The target is a stretch of dystrophin from the huchen, Hucho hucho. The site is a mostly helical surface where a small hydrophobic patch lies among acidic side chains.

Target sequence: MHGKVEAVRVLGQGLMGTRGEHCQAQLGPKLEKLKQRFDSIAQRITAGQAAASEVEVEQFHSEAKIWLDLLEEEEKQGENLKEEDFTGQDGNCEEGAVQELLLKGQKLQRRVPDLDKKEQIRIKHNQLHTKYNTVMDLRGARRRKALAIAPQWYQYRRKTDDLLQWLDDIERSVAELPDPAEEQRVKVKPCLFLSLYLSLPLYLTLI

The starting design, an 81-residue minibinder: MSKSRSKRIFKKVIKVLLNGKNVSKTLLAPLIYIVKRNKNKKDAKIALKVLKYKLKKARSKSEKKNIKKAIKEVEKILKSI

Here is the predicted structure of the unmutated complex.
């Protein structure tokens, strides 16, 4: 767009270099109107970009503050966290959100012309970046510790899931009893019930 | 204790969501995170109510899609509590 406007401007200036008074009288005002229209459009674009930037800056500070508070809380409770390390990469979509916010902070620093606002964005961005890295290091340490016990955790979870499935199957069988004759067929061997009863203490001791 | 501060942060996120005309994608992630961290059925249920309310008020397909995804994530967390 600027290239086409500049080309028209240069052409118009060349035409004004001719000595035709009638041509100069008509062309000068048209160039001035063209310039005024271009300046008006550019000013509206700049004002719209400035207003959008102010909204984005406010959103950045608000979200960065929320994340700083959340990450500080996780840092303080880091040793008390349990189990989430096995949800691993699937459970880390919120980490992508912090990375997106950090990138937004970098982009806002380049776009915002006010030096005071730019500095405040930089300070908040650096605070968030530092806190995020600290928390990521803590999560990494917990993940490595959890992975060291992953075989035991996997076996425990598998056994628990098997028990839950077995209980669901029994509950379904009991709920589907339509008459006494079929009730006798579904009355499960007492050894299955005893097997569950005897295995529960073993599962609890593995914890 | 950090339990009180975590509750204040949750209330702040909820207040920001309710006060906004449009639900931004960038506010849904903090909500999901704190619901997951608090492991509190009441908080998860409050979050679902707010998300379902904002879903009814959503004006764009993109906003509706993001809110529905967040609802599914919070429902998953609630079942795990």
């Amino acid at each position: 767009m600027h290239g086409k406007v500049e080309a028209v401007r240069v052409l118009g200036q060349g035409l004004m270099g001719t000595r035709g008074e009638h041509c100069q009288a008509q062309l000068g005002p048209k160039l001035e109107k063209l310039k005024q229209r271009f300046d008006s459009i550019a000013q509206r674009i700049t004002a719209g970009q400035a207003a959008a930037s102010e909204v984005e800056v406010e959103q950045f500070h608000s979200e960065a503050k929320i994340w700083l508070d959340l990450l500080e809380e996780e840092e303080k409770q880091g040793e008390n966290l349990k189990e989430e390390d096995f949800t691993g990469q699937d459970g880390n979509c919120e980490e992508g959100a912090v990375q997106e916010l950090l990138l937004k902070g970098q982009k806002l620093q380049r776009r915002v012309p006010d030096l005071d606002k730019k500095e405040q964005i930089r300070i908040k961005h650096n605070q968030l970046h530092t806190k995020y890295n600290t928390v990521m290091d803590l999560r990494g340490a917990r993940r490595r510790k959890a992975l060291a016990i992953a075989p035991q955790w996997y076996q425990y979870r598998r056994k628990t899931d098997d028990l839950l499935q077995w209980l669901d199957d029994i509950e379904r069988s009991v709920a589907e009893l339509p008459d006494p004759a079929e009730e006798q067929r579904v009355k499960v061997k007492p050894c299955l019930f005893l097997s569950l009863y005897l295995s529960l203490p073993l599962y609890l001791t593995l914890i | 204790m950090s339990k009180s501060r975590s509750k204040r942060i949750f209330k702040k996120v909820i207040k920001v969501l309710l006060n906004g005309k449009n639900v931004s994608k960038t506010l849904l992630a903090p909500l999901i995170y704190i619901v997951k961290r608090n492991k509190n059925k009441k908080d998860a249920k409050i979050a679902l109510k707010v998300l379902k309310y904002k879903l009814k008020k959503a004006r764009s397909k993109s906003e509706k899609k993001n809110i529905k995804k967040a609802i599914k994530e919070v429902e998953k967390i609630l079942k795990s509590i």

Every structure here is modeled, and every binding outcome is a prediction drawn from those models rather than a measurement.

At the start, the binder's first two helices lay Ile9, Val13, Pro30, Tyr33 and Ile34 over the patch formed by target Ile66, Trp67 and Leu70. Around the edge, binder Arg5 and Lys36 form salt bridges, while Ser2, Thr26 and Arg37 make hydrogen bonds. Each candidate is built from and compared with the current lead, the best design so far.

In the Leu27Tyr candidate, the binder's predicted hold on the target is essentially unchanged. The leucine, on helix 2, only grazes target Glu63 and Ile66. Tyrosine settles against Glu63, but that contact appears to be worth little, and the swap is not kept.

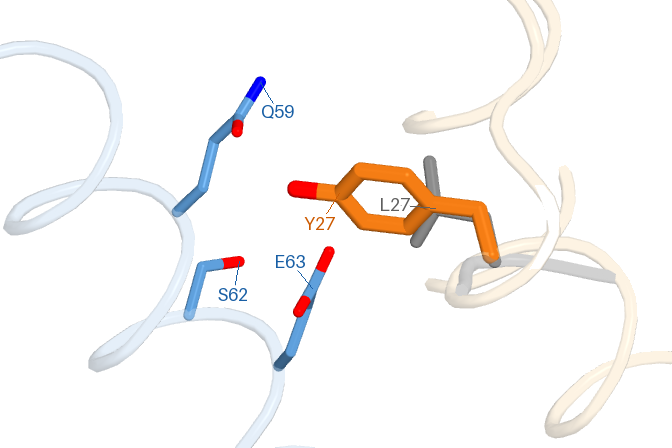
Leu27Tyr near target Gln59, Ser62 and Glu63, with the old side chain gray, the new one orange and target residues blue. Here and below, any dashes link polar atoms that lie close in one sampled model; some don't hold up in repeat predictions, and the text doesn't count them.

Ala29Tyr with Pro30Tyr seems to hurt predicted binding badly. On helix 2, Pro30 rests on target Ile66 and Trp67, and Ala29 skims Trp67 and Ala97. The candidate cannot be placed reliably on the target. Two aromatic rings may be too bulky here, though neither can be blamed alone.

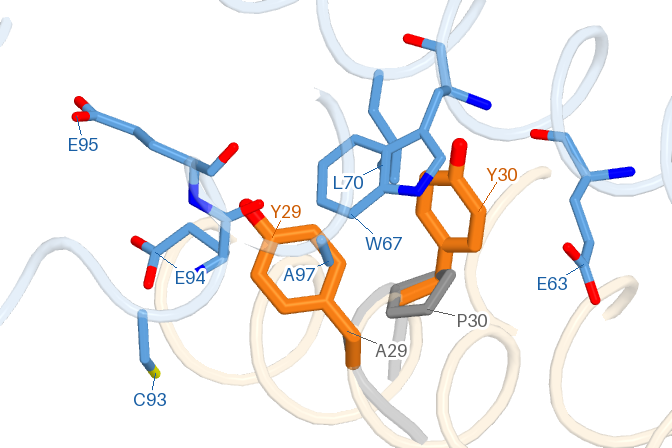
Ala29Tyr and Pro30Tyr, overlaid on the earlier pose, near target Trp67, Leu70, Glu94 and Ala97.

All told, the Ile9Glu candidate is predicted to bind more weakly. Ile9, on helix 1, lies against target Asp69 and Leu70. Glutamate still reaches Leu70 but brings a negative charge close to Asp69, which also loses its salt bridge to binder Arg5. Repulsion is the likely cause.

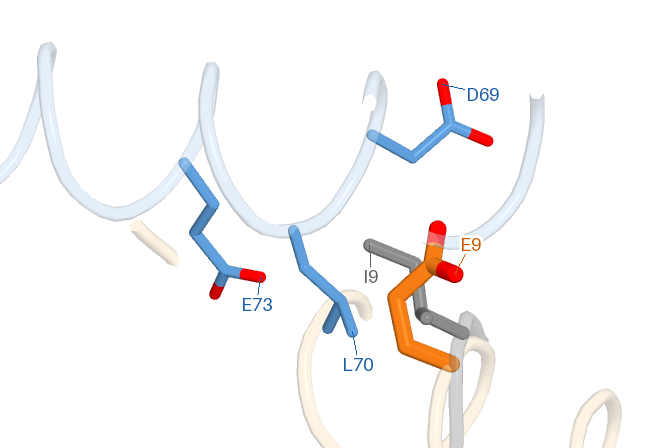
Ile9Glu beside target Asp69, Leu70 and Glu73.

With Thr26Asn present, the binder's grip is expected to stay about the same. The threonine, on helix 2, touches and hydrogen-bonds to target Glu63, whereas asparagine only brushes Glu63, Trp67 and Glu100. Either that bond matters little or a new contact between binder Met1 and target Gln77 compensates. The starting design remains the current lead.

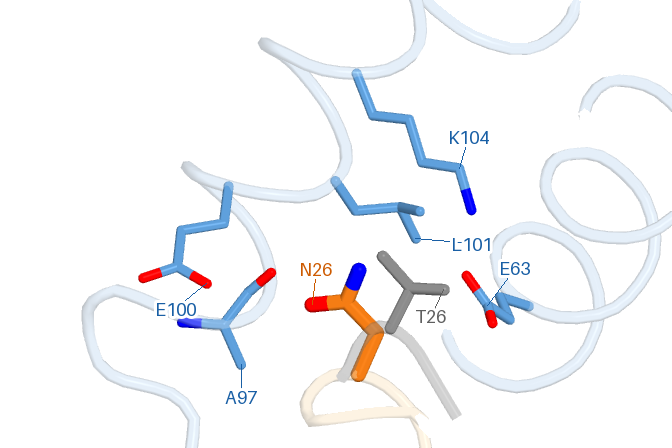
Thr26Asn among target Glu63, Ala97, Glu100 and Leu101.

In the candidate pairing Lys36Glu with Arg37Ile, the modeled hold is far weaker. In helix 2 of the current lead, Lys36 forms a salt bridge with target Glu94, while Arg37 lies against Glu74 and hydrogen-bonds to Gln77. The variant finds no dependable pose. Removing two positive charges and adding a negative one probably suits this acidic surface poorly.

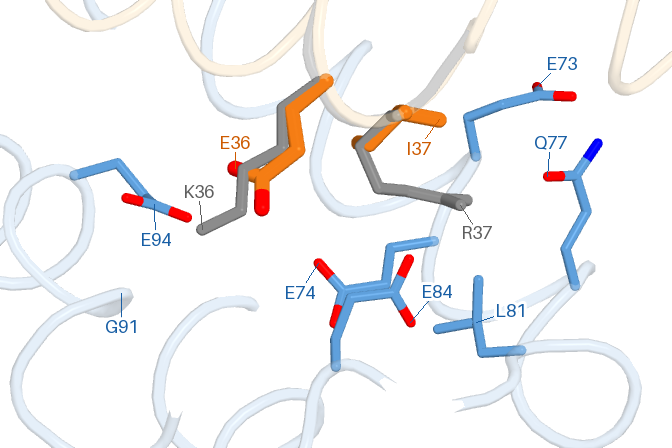
Lys36Glu and Arg37Ile, overlaid on the earlier pose, near target Glu74, Gln77 and Glu94.

Ser6Tyr together with Lys76Arg seems to help binding in the model. Ser6, on helix 1, hardly reaches target Glu73, but tyrosine spreads across Leu70, Glu73 and Gln77 and hydrogen-bonds to Gln77. Binder position 76, on helix 4, makes no lasting contact as either residue. The added aromatic surface is thus the likelier explanation, although it is never tested alone. Both swaps pass into the current lead.

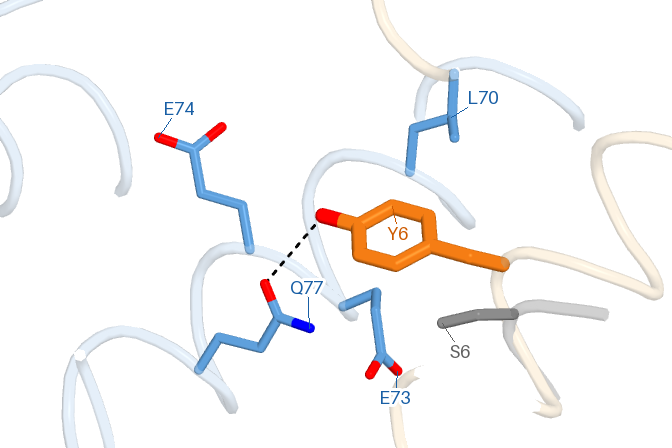
Ser6Tyr with target Leu70, Glu73, Glu74 and Gln77.

Overall, the candidate carrying Arg5Tyr and Ser24Thr is computed to bind more weakly. Arg5, on helix 1, now forms salt bridges with target Asp69, Glu72 and Glu73, despite sitting near target Lys76. Tyrosine leans on Asp69 and Glu73 but has no charge to offer them. Binder loop position 24 keeps its hydrogen bond to target Glu63, so suspicion falls mainly on position 5.

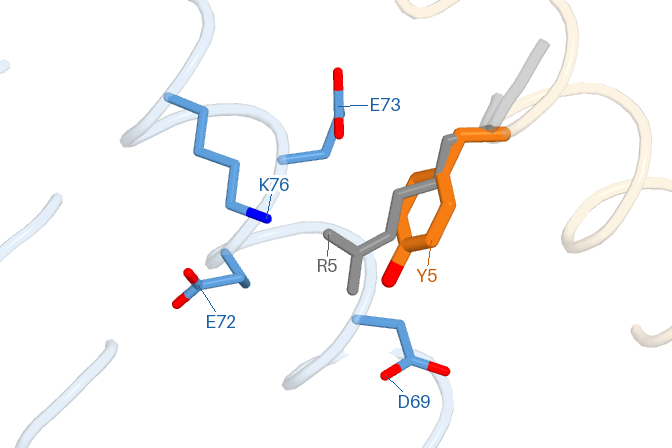
Arg5Tyr facing target Asp69, Glu72, Glu73 and Lys76.

Once Lys3Leu, Arg5Tyr and Ala29Arg are present, the hold is predicted to loosen sharply. Lys3, on helix 1, has no stable partner to lose, but Arg5 gives up its charge, and a long side chain replaces Ala29 beside target Trp67 and Ala97. Crowding may compound the lost charge, though there is no trustworthy pose in which to check this.

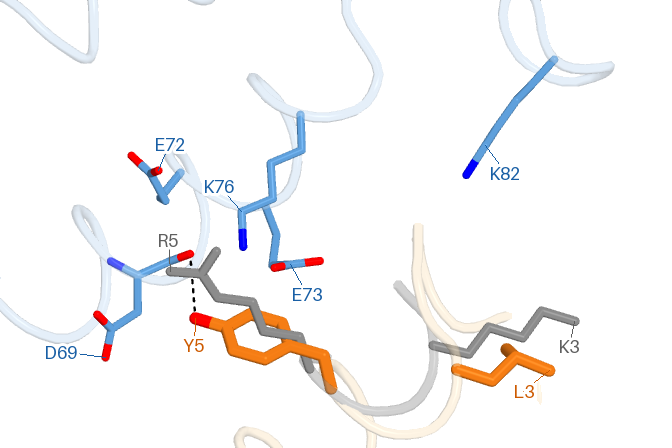
Lys3Leu and Arg5Tyr with target Asp69, Glu72, Glu73, Lys76 and Lys82.

In the Tyr33Ala candidate, the computed hold is weaker. From helix 2, Tyr33 covers target Trp67, Leu70 and Glu94 and hydrogen-bonds to Glu74. Alanine keeps only the Glu94 contact. Binder Arg37 gains a salt bridge to Glu94, but Arg5 loses those to Asp69 and Glu72. Uncovering part of the hydrophobic patch plausibly accounts for the decline.

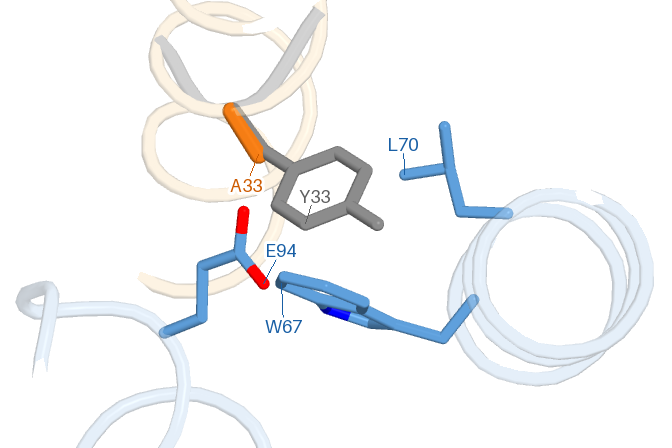
Tyr33Ala against target Trp67, Leu70 and Glu94.

Ile9Asn looks roughly neutral for predicted binding and is not kept. Asparagine still meets target Leu70 but no longer rests on Asp69. Elsewhere, binder Arg5 lets go of target Glu72, and binder Pro30 of target Ile66. Since a neutral polar residue is tolerated here, glutamate's earlier trouble was probably its charge more than its polarity.

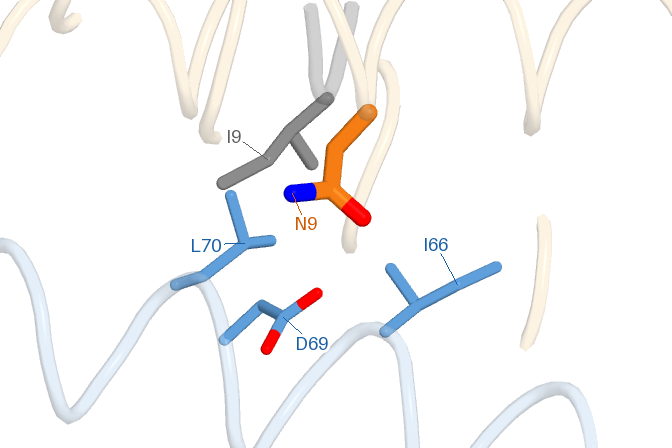
Ile9Asn near target Ile66, Asp69 and Leu70.

Taken together, Ile9Trp and Lys36Arg give a candidate predicted to bind far more weakly. Tryptophan keeps isoleucine's partners, target Asp69 and Leu70. Lys36 makes only glancing contacts in the current lead, whereas arginine lies against target Asp90 and pairs with Glu94. These local contacts do not explain the drop. However, binder Ser2 loses target Gln77 and binder Arg5 loses its bridges to Asp69 and Glu72, so the large indole may be displacing helix 1.

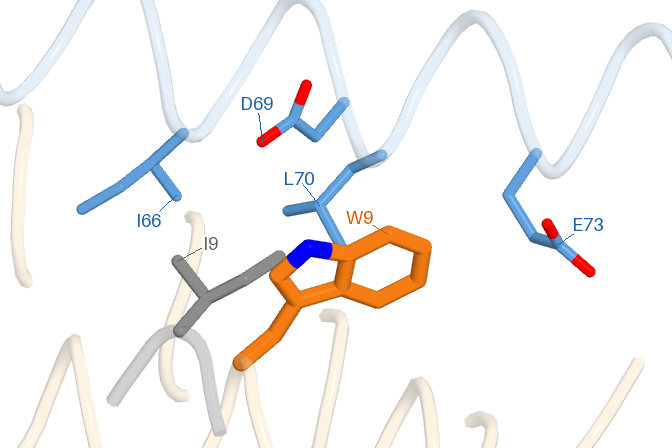
Ile9Trp with target Ile66, Asp69, Leu70 and Glu73.

With Lys49Gly in place, the modeled grip holds about steady. This position on helix 3 has no persistent target contact before or after, which fits the result. Binder Ser2 picks up a contact with target Glu73, to no evident benefit, and the current lead stands.

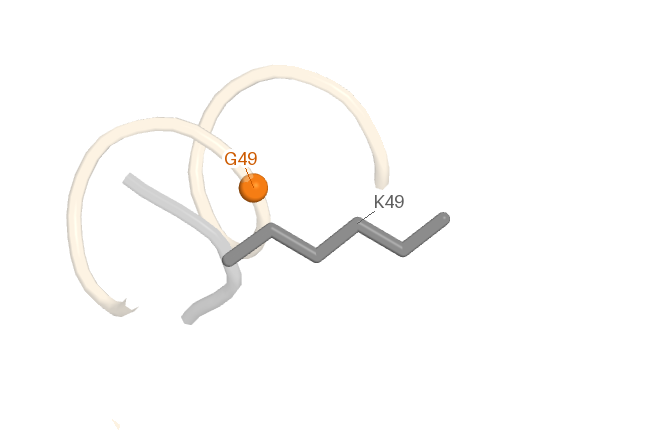
Lys49Gly, with no target residue close enough to be drawn.

In the Pro30Ala candidate, the predicted hold is stronger. Proline touches target Ile66 and Trp67; alanine retains only Trp67, while binder Thr26 gains a contact with target Ala97. Alanine restores a backbone NH and suits a helix better, so helix 2 may seat more comfortably, though the contacts alone do not establish that. This candidate becomes the current lead.

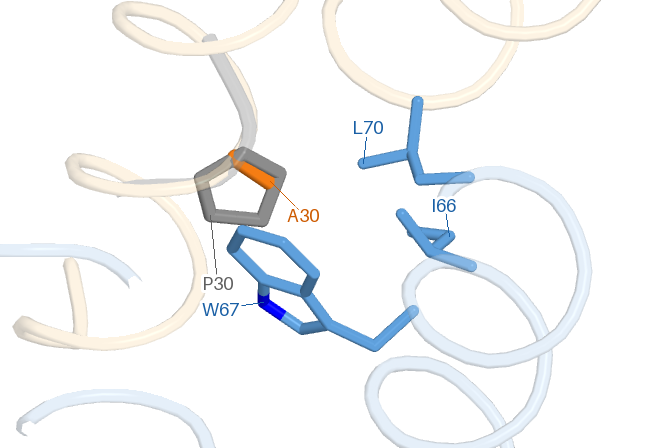
Pro30Ala beside target Ile66, Trp67 and Leu70.

Lys12Arg with Lys36Glu appears to damage modeled binding severely. Lys12, on helix 1, lies against target Ile66, and Lys36 only just reaches Glu94. No convincing arrangement emerges for the variant. Lys12Arg preserves charge, so the reversal near Glu94 is the stronger suspect, particularly as it also featured in an earlier large loss. Neither candidate isolates it, however.

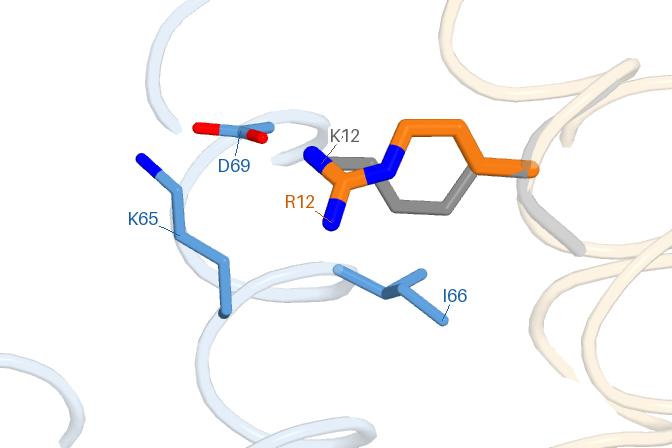
Lys12Arg, overlaid on the earlier pose, near target Lys65, Ile66 and Asp69.

On balance, the candidate with Glu73Tyr in the binder is expected to bind much as the current lead does. This position is on helix 4, and neither side chain engages the target consistently, so the ring apparently has little to contribute. The swap is left behind.

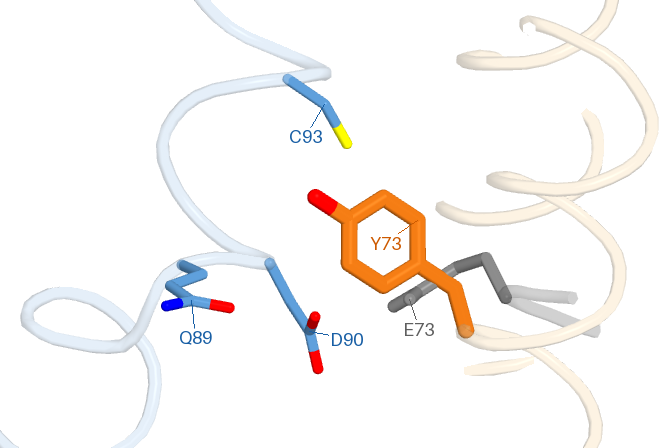
Binder Glu73Tyr with target Gln89, Asp90 and Cys93.

When Ser2Thr and Arg5His are both present, the predicted hold stays about level. Threonine keeps serine's contact with target Gln77 but not its hydrogen bond. Histidine gives up arginine's salt bridges, yet still touches target Glu73, hydrogen-bonds to it and avoids the like charge of target Lys76. Those bridges therefore seem dispensable, and lost charge is unlikely to be the whole story for Arg5Tyr. Neither swap is carried forward.

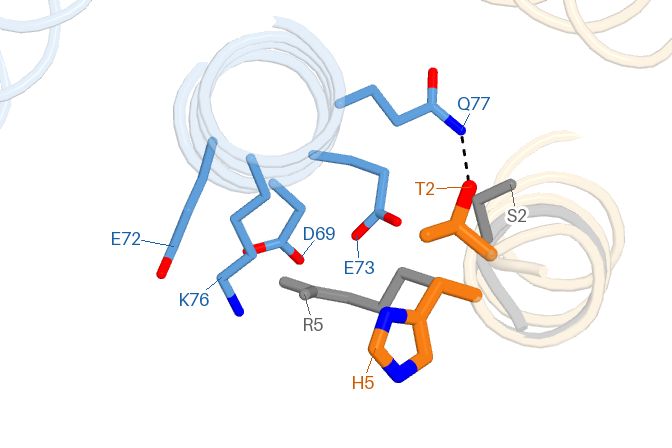
Ser2Thr and Arg5His near target Asp69, Glu72, Glu73, Lys76 and Gln77.

In the candidate combining Lys25Tyr, Thr26Ser and Tyr33Ala, all on helix 2, the computed hold is stronger. Lys25 merely grazes target Glu100, whereas tyrosine rests on Ala97 and hydrogen-bonds to the backbone of Cys93. Ser26 gives up threonine's contacts with target Glu63, Ala97 and Leu101, but keeps the backbone hydrogen bond to Trp67 and adds further hydrogen bonding there. Ala33 again touches only target Glu94, and binder Arg37 again gains a salt bridge to it. Because Tyr33Ala alone was unfavorable, the new contacts at 25 and 26 may outweigh its cost, or it may cost less alongside Ala30. All three swaps are kept.

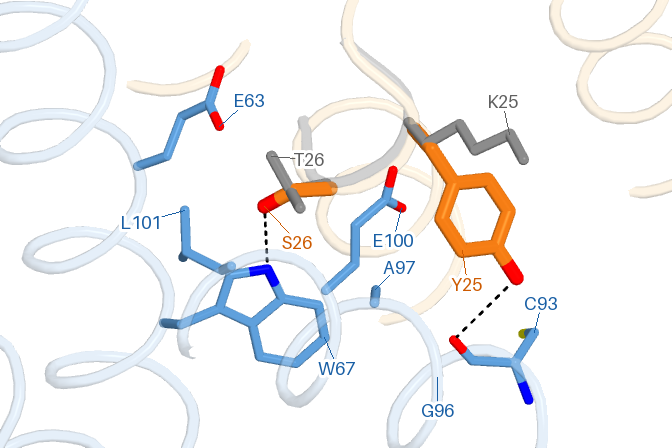
Lys25Tyr and Thr26Ser among target Glu63, Trp67, Cys93, Ala97 and Glu100.

That candidate is the best overall, with a confidently modeled interface and predicted binding far better than at the start. It carries Ser6Tyr, Lys25Tyr, Thr26Ser, Pro30Ala, Tyr33Ala and Lys76Arg.

Final sequence: MSKSRYKRIFKKVIKVLLNGKNVSYSLLAALIAIVKRNKNKKDAKIALKVLKYKLKKARSKSEKKNIKKAIKEVERILKSI

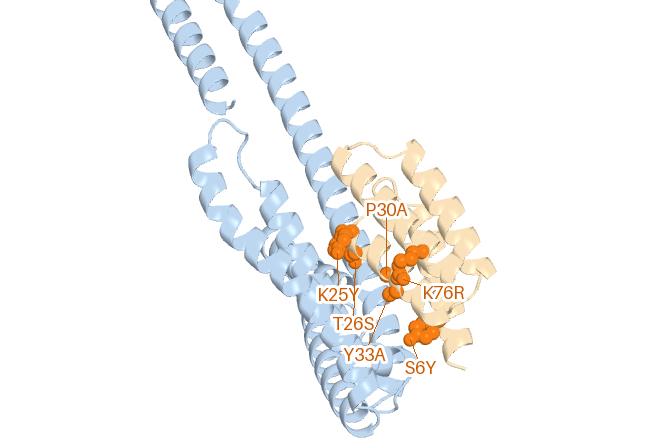
The whole final complex, with the target pale blue, the binder pale orange and side chains that differ from the start as orange spheres.

The predictions favor a binder that covers target Ile66, Trp67 and Leu70 with well-fitted, largely nonpolar side chains, here Tyr6, Ile9, Val13, Ala30 and Ile34. Alanine at 30 is the one gain demonstrated by a single swap. Tyrosine at 6, tyrosine at 25 reaching target Cys93 and Ala97, and serine at 26 bonding to Trp67 are favored as parts of combinations. Position 33 prefers tyrosine to alanine when changed alone, although the best design manages without the ring.

Around the patch, the models favor positive charges and hydrogen-bond donors facing the acids: binder Ser24 at target Glu63, Arg37 at Glu74 and Glu94, and arginine, or perhaps histidine, at position 5 against Glu73. They disfavor an acid at binder position 9 and, on the less direct evidence of combined swaps, an acid at 36, tyrosine at 5 and bulky side chains at 9, 29 or 30. The single swaps tried on helices 3 and 4 leave predicted binding about where it was, consistent with an interface carried by the first two helices and the loop between them.